# Minibinder design review: a Penicillium 6-phosphogluconate dehydrogenase NADP-binding domain-containing protein

Target sequence: MTAPRVAWIGLGNIGRGMSQNISKKGPQTGPLLLYNRTTARATAHASNLPNTKAVTTLAEAVTQSDVIFTCVGDDAALNSIVTAILSDPAIPQDLSEKTFVDCSTVHPDTSRHTETAFNARGAGFVACPVFGAPNMADAGLLIVVPAGKRAAIEKARPFFDGVVAKKTIDLSAGEGMLMLDGLLR

Starting minibinder: SEKQIDQLFSTLARLVMQGKTEYVAEIFSKESMKQLLKRAREALKELKKVLRGTSSNEEWRRFSRSDPENKKFLKKMLKLVEKMIKVLEELLKQ

Here is the predicted structure of the unmutated complex.
């Protein structure tokens, strides 16, 4: 068993704090890969971190990594990234060796649709809401609440407690998500 | 924001469904719990209307009446929402 390679996509305030803790404390093999829509932001962030490298394409981030984190500003940004990944001819159709972990603040419907899309390519998916202010993200003291299939959560778990989080409350996927979608309409 | 509350509500529902209610006070601020309680009470009222056949939402009325299994599912969701309300009420009382 080898330590996973890791990419981080999205460098808003929470994403910057989480990715710096992975860079400094995470158990990944090789450099943490950073991708951001604005490449200069990824380059600047990487330049201040150990064992961290900016990449300019999603294909580089995905194909060179085993666990891929996303932390983006809204549902439209997440949907755009997912579509770009799944339509990129440089990215293999079969993603069964990959696990995607989304830490974005998005609607539960968006999380469910994203899970379905990645699962259709064989990839694991974790919906991972995070709780804490930006200074708690910087300190690696967030509370993370991952939900998904156990195998996917276990791939991401080494990056939670003692890295980005002070506590992990893991949840499996369940019928409560379907009920919330229906009732909130 | 509205999408933030939706994510919080989904998280609360999952915690309650999985019997992990001890974490609710650690995750949610008192302000968030008050907002979630209001949202849960609104969901309970709407769910009761759907089950009684008096909801203005035609999609949910049709869902409820078309299959006994659908009605069973809605009753299960009603019990979940009731438990969510009870958990929030208890925590807000200290």
């Amino acid at each position: 068993m080898t330590a996973p390679r890791v990419a981080w996509i999205g460098l808003g305030n929470i994403g910057r704090g989480m990715s710096q803790n992975i860079s400094k404390k995470g158990p990944q093999t090789g450099p943490l890969l950073l991708y951001n829509r604005t490449t200069a932001r990824a380059t600047a962030h990487a330049s201040n971190l150990p064992n961290t490298k900016a990449v300019t394409t999603l294909a580089e981030a995905v194909t060179q990594s085993d666990v891929i984190f996303t932390c983006v500003g809204d549902d439209a940004a997440l949907n755009s990234i997912v579509t770009a990944i799944l339509s990129d001819p440089a990215i293999p159709q079969d993603l069964s060796e990959k696990t995607f972990v989304d830490c974005s603040t998005v609607h539960p419907d968006t999380s469910r649709h994203t899970e379905t899309a990645f699962n259709a390519r064989g990839a694991g998916f974790v919906a991972c809401p995070v709780f804490g202010a930006p200074n708690m993200a910087d300190a690696g003291l967030l509370i993370v609440v991952p939900a998904g299939k156990r195998a996917a959560i276990e791939k991401a778990r080494p990056f939670f407690d003692g890295v980005v989080a002070k506590k992990t409350i893991d949840l499996s996927a369940g019928e409560g998500m379907l009920m919330l979608d229906g009732l909130l309409r | 924001s509205e999408k933030q509350i939706d994510q919080l509500f989904s998280t609360l529902a999952r915690l309650v469904m999985q019997g992990k209610t001890e974490y609710v006070a650690e995750i949610f601020s008192k302000e968030s719990m008050k907002q979630l309680l209001k949202r849960a009470r609104e969901a309970l009222k709407e769910l009761k209307k759907v089950l009684r056949g008096t909801s203005s939402n035609e999609e949910w009325r049709r869902f409820s009446r078309s299959d006994p299994e659908n009605k069973k599912f809605l009753k299960k969701m009603l019990k979940l929402v009731e438990k969510m309300i009870k958990v929030l009420e208890e925590l807000l009382k200290q």

All structures here are computed models of the binder with its target, and the binding outcomes are predictions drawn from them, not measurements.

## The start of helix 1 and the target's C-terminal end

The first variant pairs K3->I with L47->M in the binder, and it does not move predicted binding. Position 3, in helix 1, trades a salt bridge with target D75 for nonpolar contact with V106 and H107. In helix 3, M47 keeps the leucine's contact with target L183 and also reaches L180. The salt bridge seems dispensable, at least with these contacts in its place. The starting sequence remains the working design.

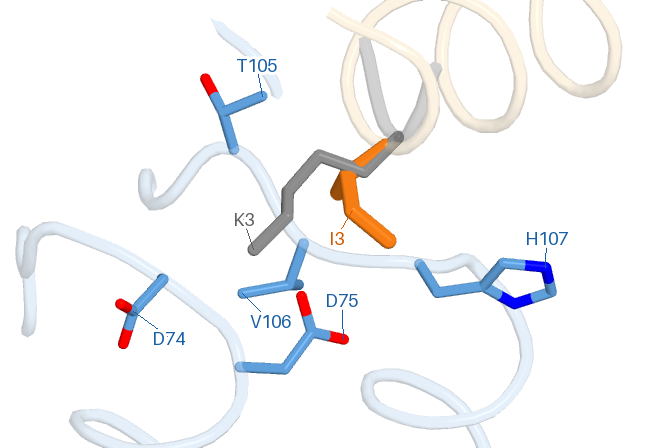
K3->I beside target D75, V106 and H107, with the old side chain in gray, the new one in orange and target residues in blue. Here and below, any dashes link polar atoms that lie close in one sampled model; only those that persist from model to model count as bonds in the text.

With W60->R in helix 4, predicted binding is enhanced. The tryptophan rests against target G182 and hydrogen-bonds to its backbone, whereas the arginine finds no lasting partner. Other binder residues adjust: F63 meets target G182, R62 meets R185, and F9 moves from L180 to L183. The gain may therefore be indirect, with removal of the bulky ring letting neighbors settle against the target's end. R60 enters the working design.

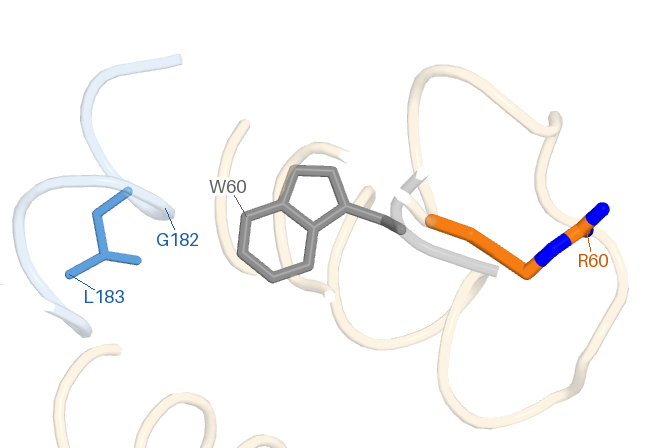
W60->R near target G182 and L183.

## Polar contacts along helices 1 and 2

Together, Q18->Y and K20->R make the binder bind far worse in the prediction. In the working design, Q18 at the end of helix 1 lies against target L171 and hydrogen-bonds to the backbone of S172, while K20 in the following loop bonds to the backbone of D170. The variant yields no reliable bound structure, so its contacts cannot be read. Larger side chains may not fit these backbone bonds, but neither substitution can be singled out. Both are dropped.

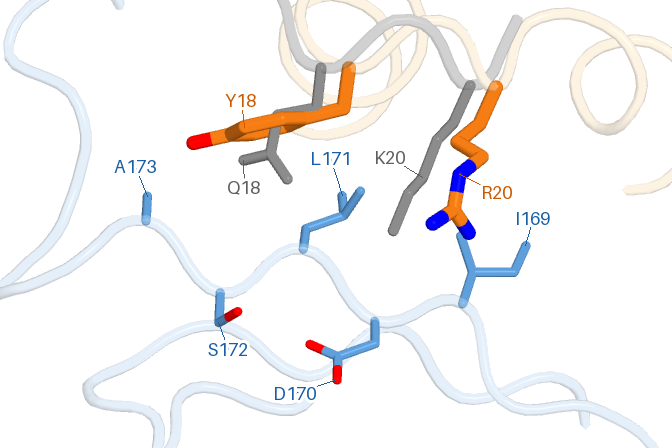
Q18->Y and K20->R by target D170, L171 and S172.

K3->E with R39->Q likely gives a poorer binder than the working design. E3 touches target H107 but puts a negative charge near D75, where the lysine forms a salt bridge. In helix 3, Q39 loses the arginine's hydrogen bond to the backbone of target L184. The binder shifts, and its F9 leaves target L183 and L184. Charge repulsion is a plausible cause, though the lost bond may also matter. The working design stands.

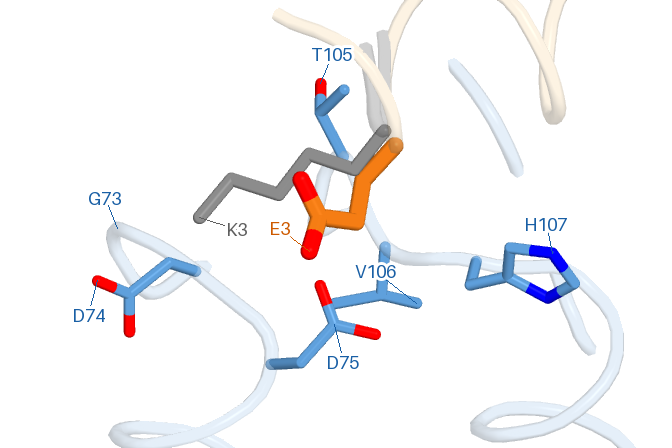
K3->E near target D75 and H107.

For the S10->G and E26->R variant, the interface is predicted to bind far worse. S10 in helix 1 sits against target P108, and E26 in helix 2 lies along target I143 and K167, forming a salt bridge with the latter. No trustworthy placement emerges for the variant. Glycine may loosen the helix, and arginine would bring a positive charge toward K167; either could be responsible. Neither is kept.

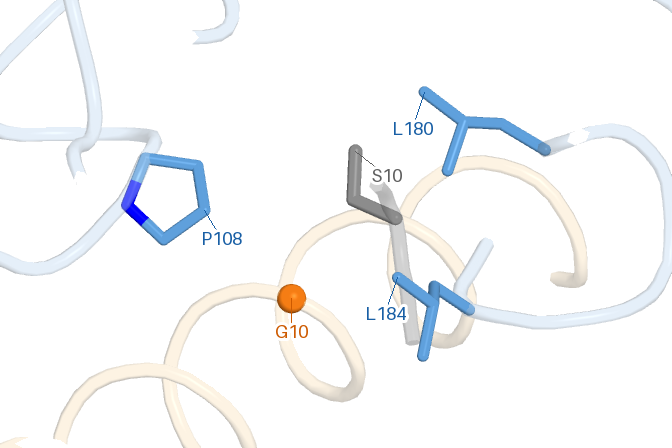
S10->G with target P108, L180 and L184.

The combination of K3->S and A13->G improves predicted binding. S3 replaces the salt bridge to target D75 with a hydrogen bond and fits against V106 and H107. Position 13, also in helix 1, only grazes target L180 as either alanine or glycine. Binder Q7 gains a bond to the backbone of target V106, and binder L15 meets L171. A short polar residue may let the helix sit closer while still satisfying D75, although the glycine's share is unknown. Both substitutions carry forward.

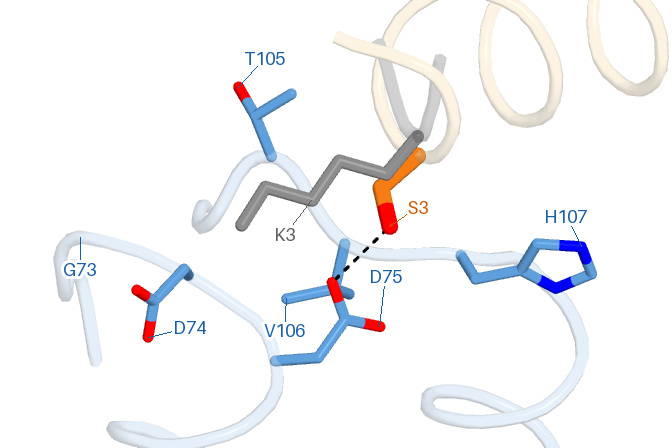
K3->S beside target D75, V106 and H107.

## The target surface from K167 to M177

With R14->W and Y23->F, predicted binding is greatly diminished. In helix 1, R14 lies across target L171, M177 and L180. Tryptophan keeps L171 and M177, gives up L180, and spreads onto A173, G176 and L178. In helix 2, F23 touches target K167 and I169 just as the tyrosine does. Binder L15, M17 and K76 each lose a target contact, so the large ring may displace its neighbors, but the contacts hardly explain so steep a fall. The pair is set aside.

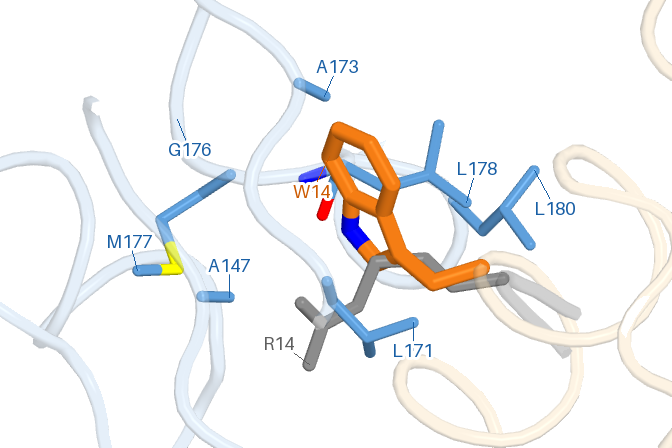
R14->W among target L171, A173, G176, M177 and L178.

K20->R and E26->S make the binder bind worse in the model. R20 merely brushes target I169, D170 and L171, without the lysine's bond to the D170 backbone. S26 is too short to hold much of target I143 and loses the salt bridge to K167. Every variant so far that alters position 20 or 26 fares worse, which suggests that these polar contacts matter, though neither is tested alone. K20 and E26 stay.

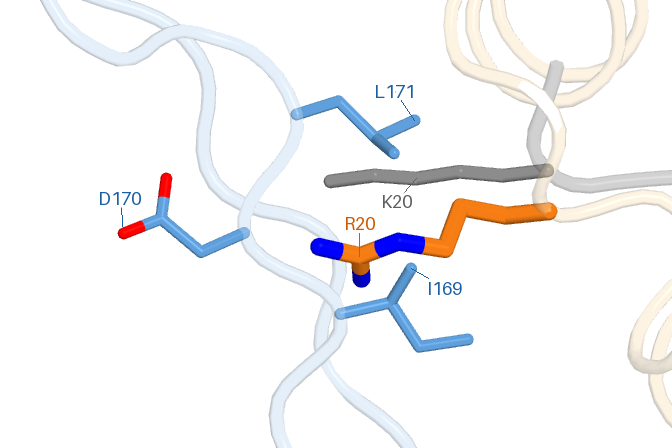
K20->R next to target I169, D170 and L171.

D6->Y with R14->H, both in helix 1, is likely on par with the working design. Y6 gives up the aspartate's hydrogen bond to target H107, but stays against H107 and L184, adds P108 and bonds to the L184 backbone. H14 retains target L171 and M177 while losing L180. Position 14 thus appears to accept a small ring and to need no fixed positive charge, unless Y6 is masking a loss. The working design is unchanged.

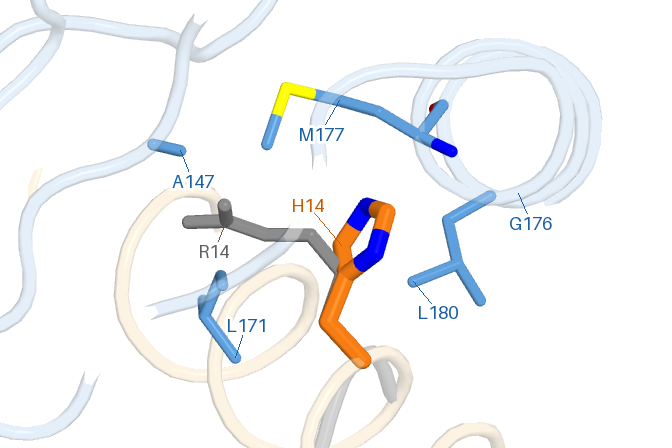
R14->H against target L171 and M177.

## Helix 5 and the faces of helices 1 and 2

For the Q4->R and F73->Y variant, the modelled interface binds better. R4 in helix 1 keeps the glutamine's contact with target T105 and adds a hydrogen bond to the backbone of V130. In helix 5, Y73 stays against target M179 and bonds to the backbones of L178 and M179, which phenylalanine, lacking a hydroxyl, cannot do. Each substitution adds a polar anchor to an existing contact, so either or both may account for the gain. Both join the working design.

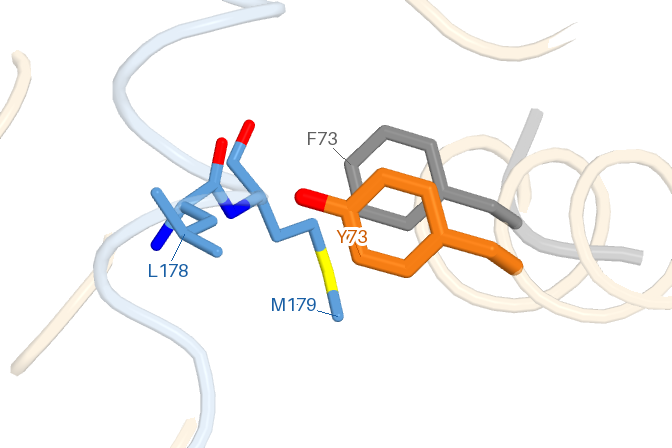
F73->Y beside target L178 and M179.

The pairing of Y23->H and S32->Q leaves predicted binding about where it is. H23 keeps the tyrosine's contact with target I169 but no longer reaches K167. Position 32, in helix 3, has no regular target contact before or after. A smaller ring seems sufficient at position 23, but neither substitution is adopted.

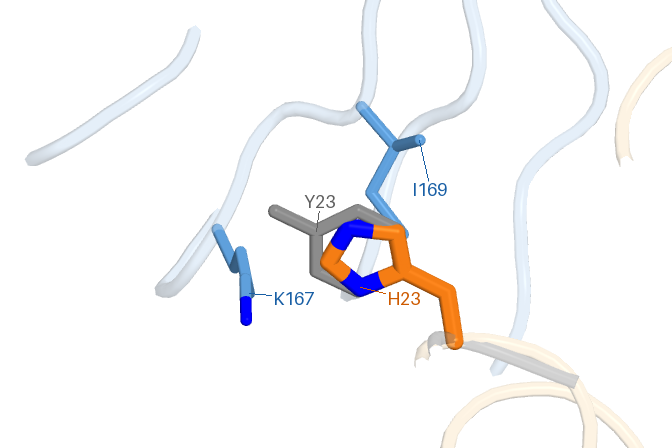
Y23->H near target K167 and I169.

With D6->A and S10->A, predicted binding is preserved. A6 loses the hydrogen bond to target H107 and the contact with L184, and rests against H107 and P108. A10 touches target P108 as the serine does. Small, helix-favoring side chains appear adequate here, with neither polar group essential. The working design keeps D6 and S10.

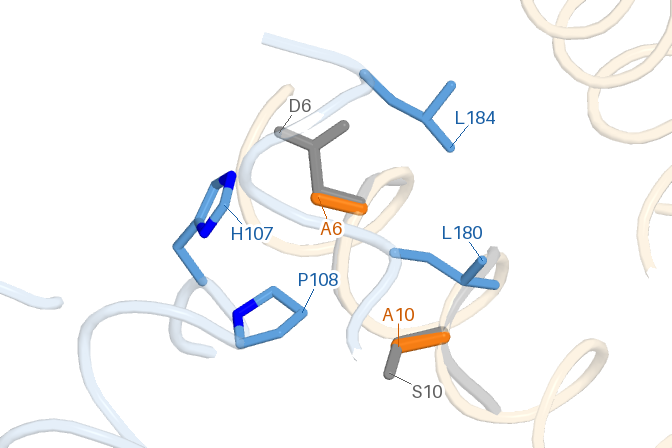
D6->A and S10->A near target H107, P108 and L184.

D6->A, now with A43->V, makes the binder bind no differently in the prediction. A6 again swaps the H107 bond and L184 contact for nonpolar contact with target H107 and P108. In helix 3, A43 only skims target L183, whereas valine reaches L184. Binder R60 gains a bond to the backbone of target R185, while binder R14 loses one to S172. These exchanges may cancel, and nothing is carried forward.

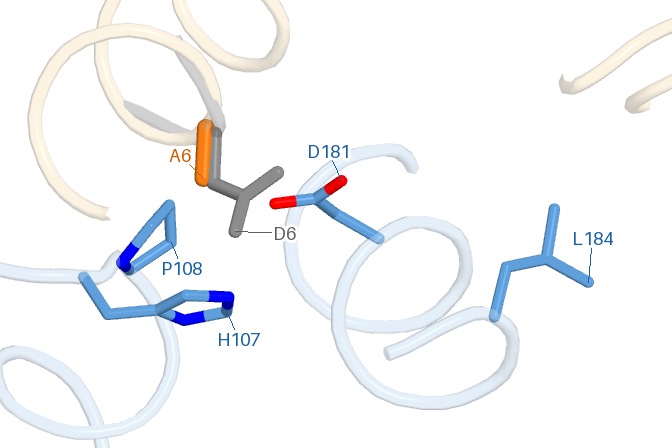
D6->A with target H107, P108 and L184.

Q7->E with Y73->D likely gives a poorer binder than the working design. Q7 in helix 1 hydrogen-bonds to the backbones of target S104 and V106; glutamate, with no side-chain donor, only lies against T105 and P129. D73 loses both the tyrosine's contact with target M179 and its backbone bonds, and binder R4 lets go of target V130. Acids seem ill suited to replacing these donors, though the cost cannot be divided between them. Both are discarded.

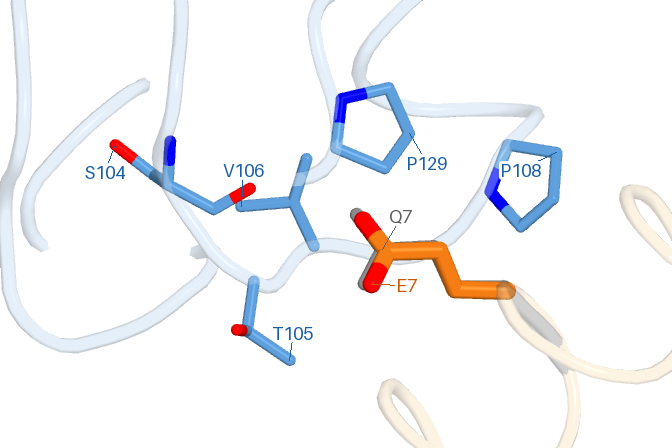
Q7->E by target S104, T105, V106 and P129.

For the I27->L and E59->R variant, the interface is predicted to bind better. In helix 2, L27 keeps the isoleucine's contacts with target F131 and I169 and extends to I143 and V145, filling more of this hydrophobic patch. In helix 4, E59 has no consistent partner, whereas R59 lies against target L183 and bonds to the backbones of G182, L183 and R185. Arginine suits the exposed carbonyls typical of a helix end. The binder also shifts: its F9 and M17 meet target M177, and its S10 bonds to D181. The credit cannot be split, and both substitutions are kept.

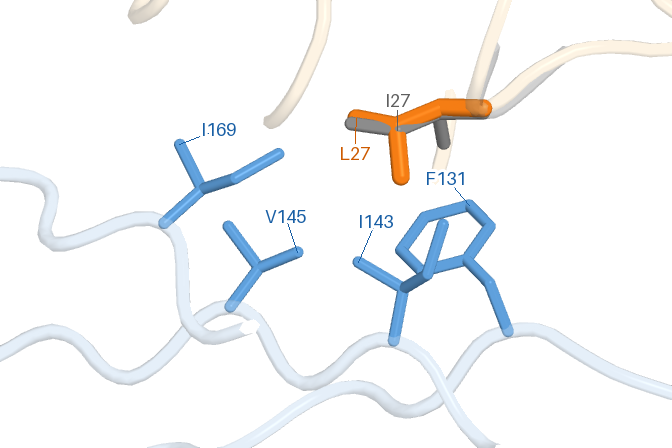
I27->L against target F131, I143, V145 and I169.

## The resulting design

The best design carries K3->S, Q4->R, A13->G, I27->L, E59->R, W60->R and F73->Y. It is predicted to bind far better than the start, with a confidently modelled interface.

Final sequence: SESRIDQLFSTLGRLVMQGKTEYVAELFSKESMKQLLKRAREALKELKKVLRGTSSNERRRRFSRSDPENKKYLKKMLKLVEKMIKVLEELLKQ

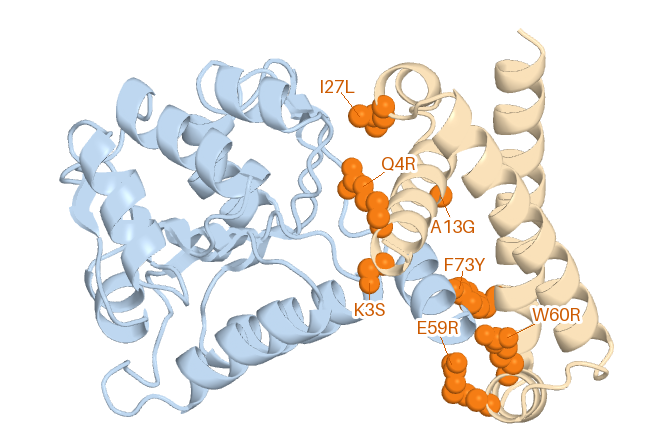
The final complex, with the target in pale blue, the binder in pale orange and side chains that differ from the start as orange spheres.

## What the predictions favor for this target

The predictions favor hydrophobic contact bordered by hydrogen bonds to the target's backbone. Binder L8, L27 and F28 cover target F131, with L27 also reaching I143, V145 and I169. Binder F9, M17, L47, F63 and M77 supply nonpolar side chains for the target helix from M177 to L183.

Around these patches, the favored binder residues are donors: R4 for target V130, Q7 for S104, Q18 for S172, K20 for D170, Y73 for the backbone near M179, and R59 and R60 for the C-terminal end. A small polar residue at position 3 suits target D75, and glutamate at 26 complements K167. Binder position 6 tolerates alanine or tyrosine, 10 tolerates alanine, and 14 and 23 tolerate histidine.

The models argue against acids at binder positions 3, 7 and 73, glycine at 10, bulky aromatics at 14 and 18, tryptophan at 60, and replacing K20 or E26. Only position 60 is changed in isolation, so the other preferences remain inferences from paired substitutions and modelled contacts.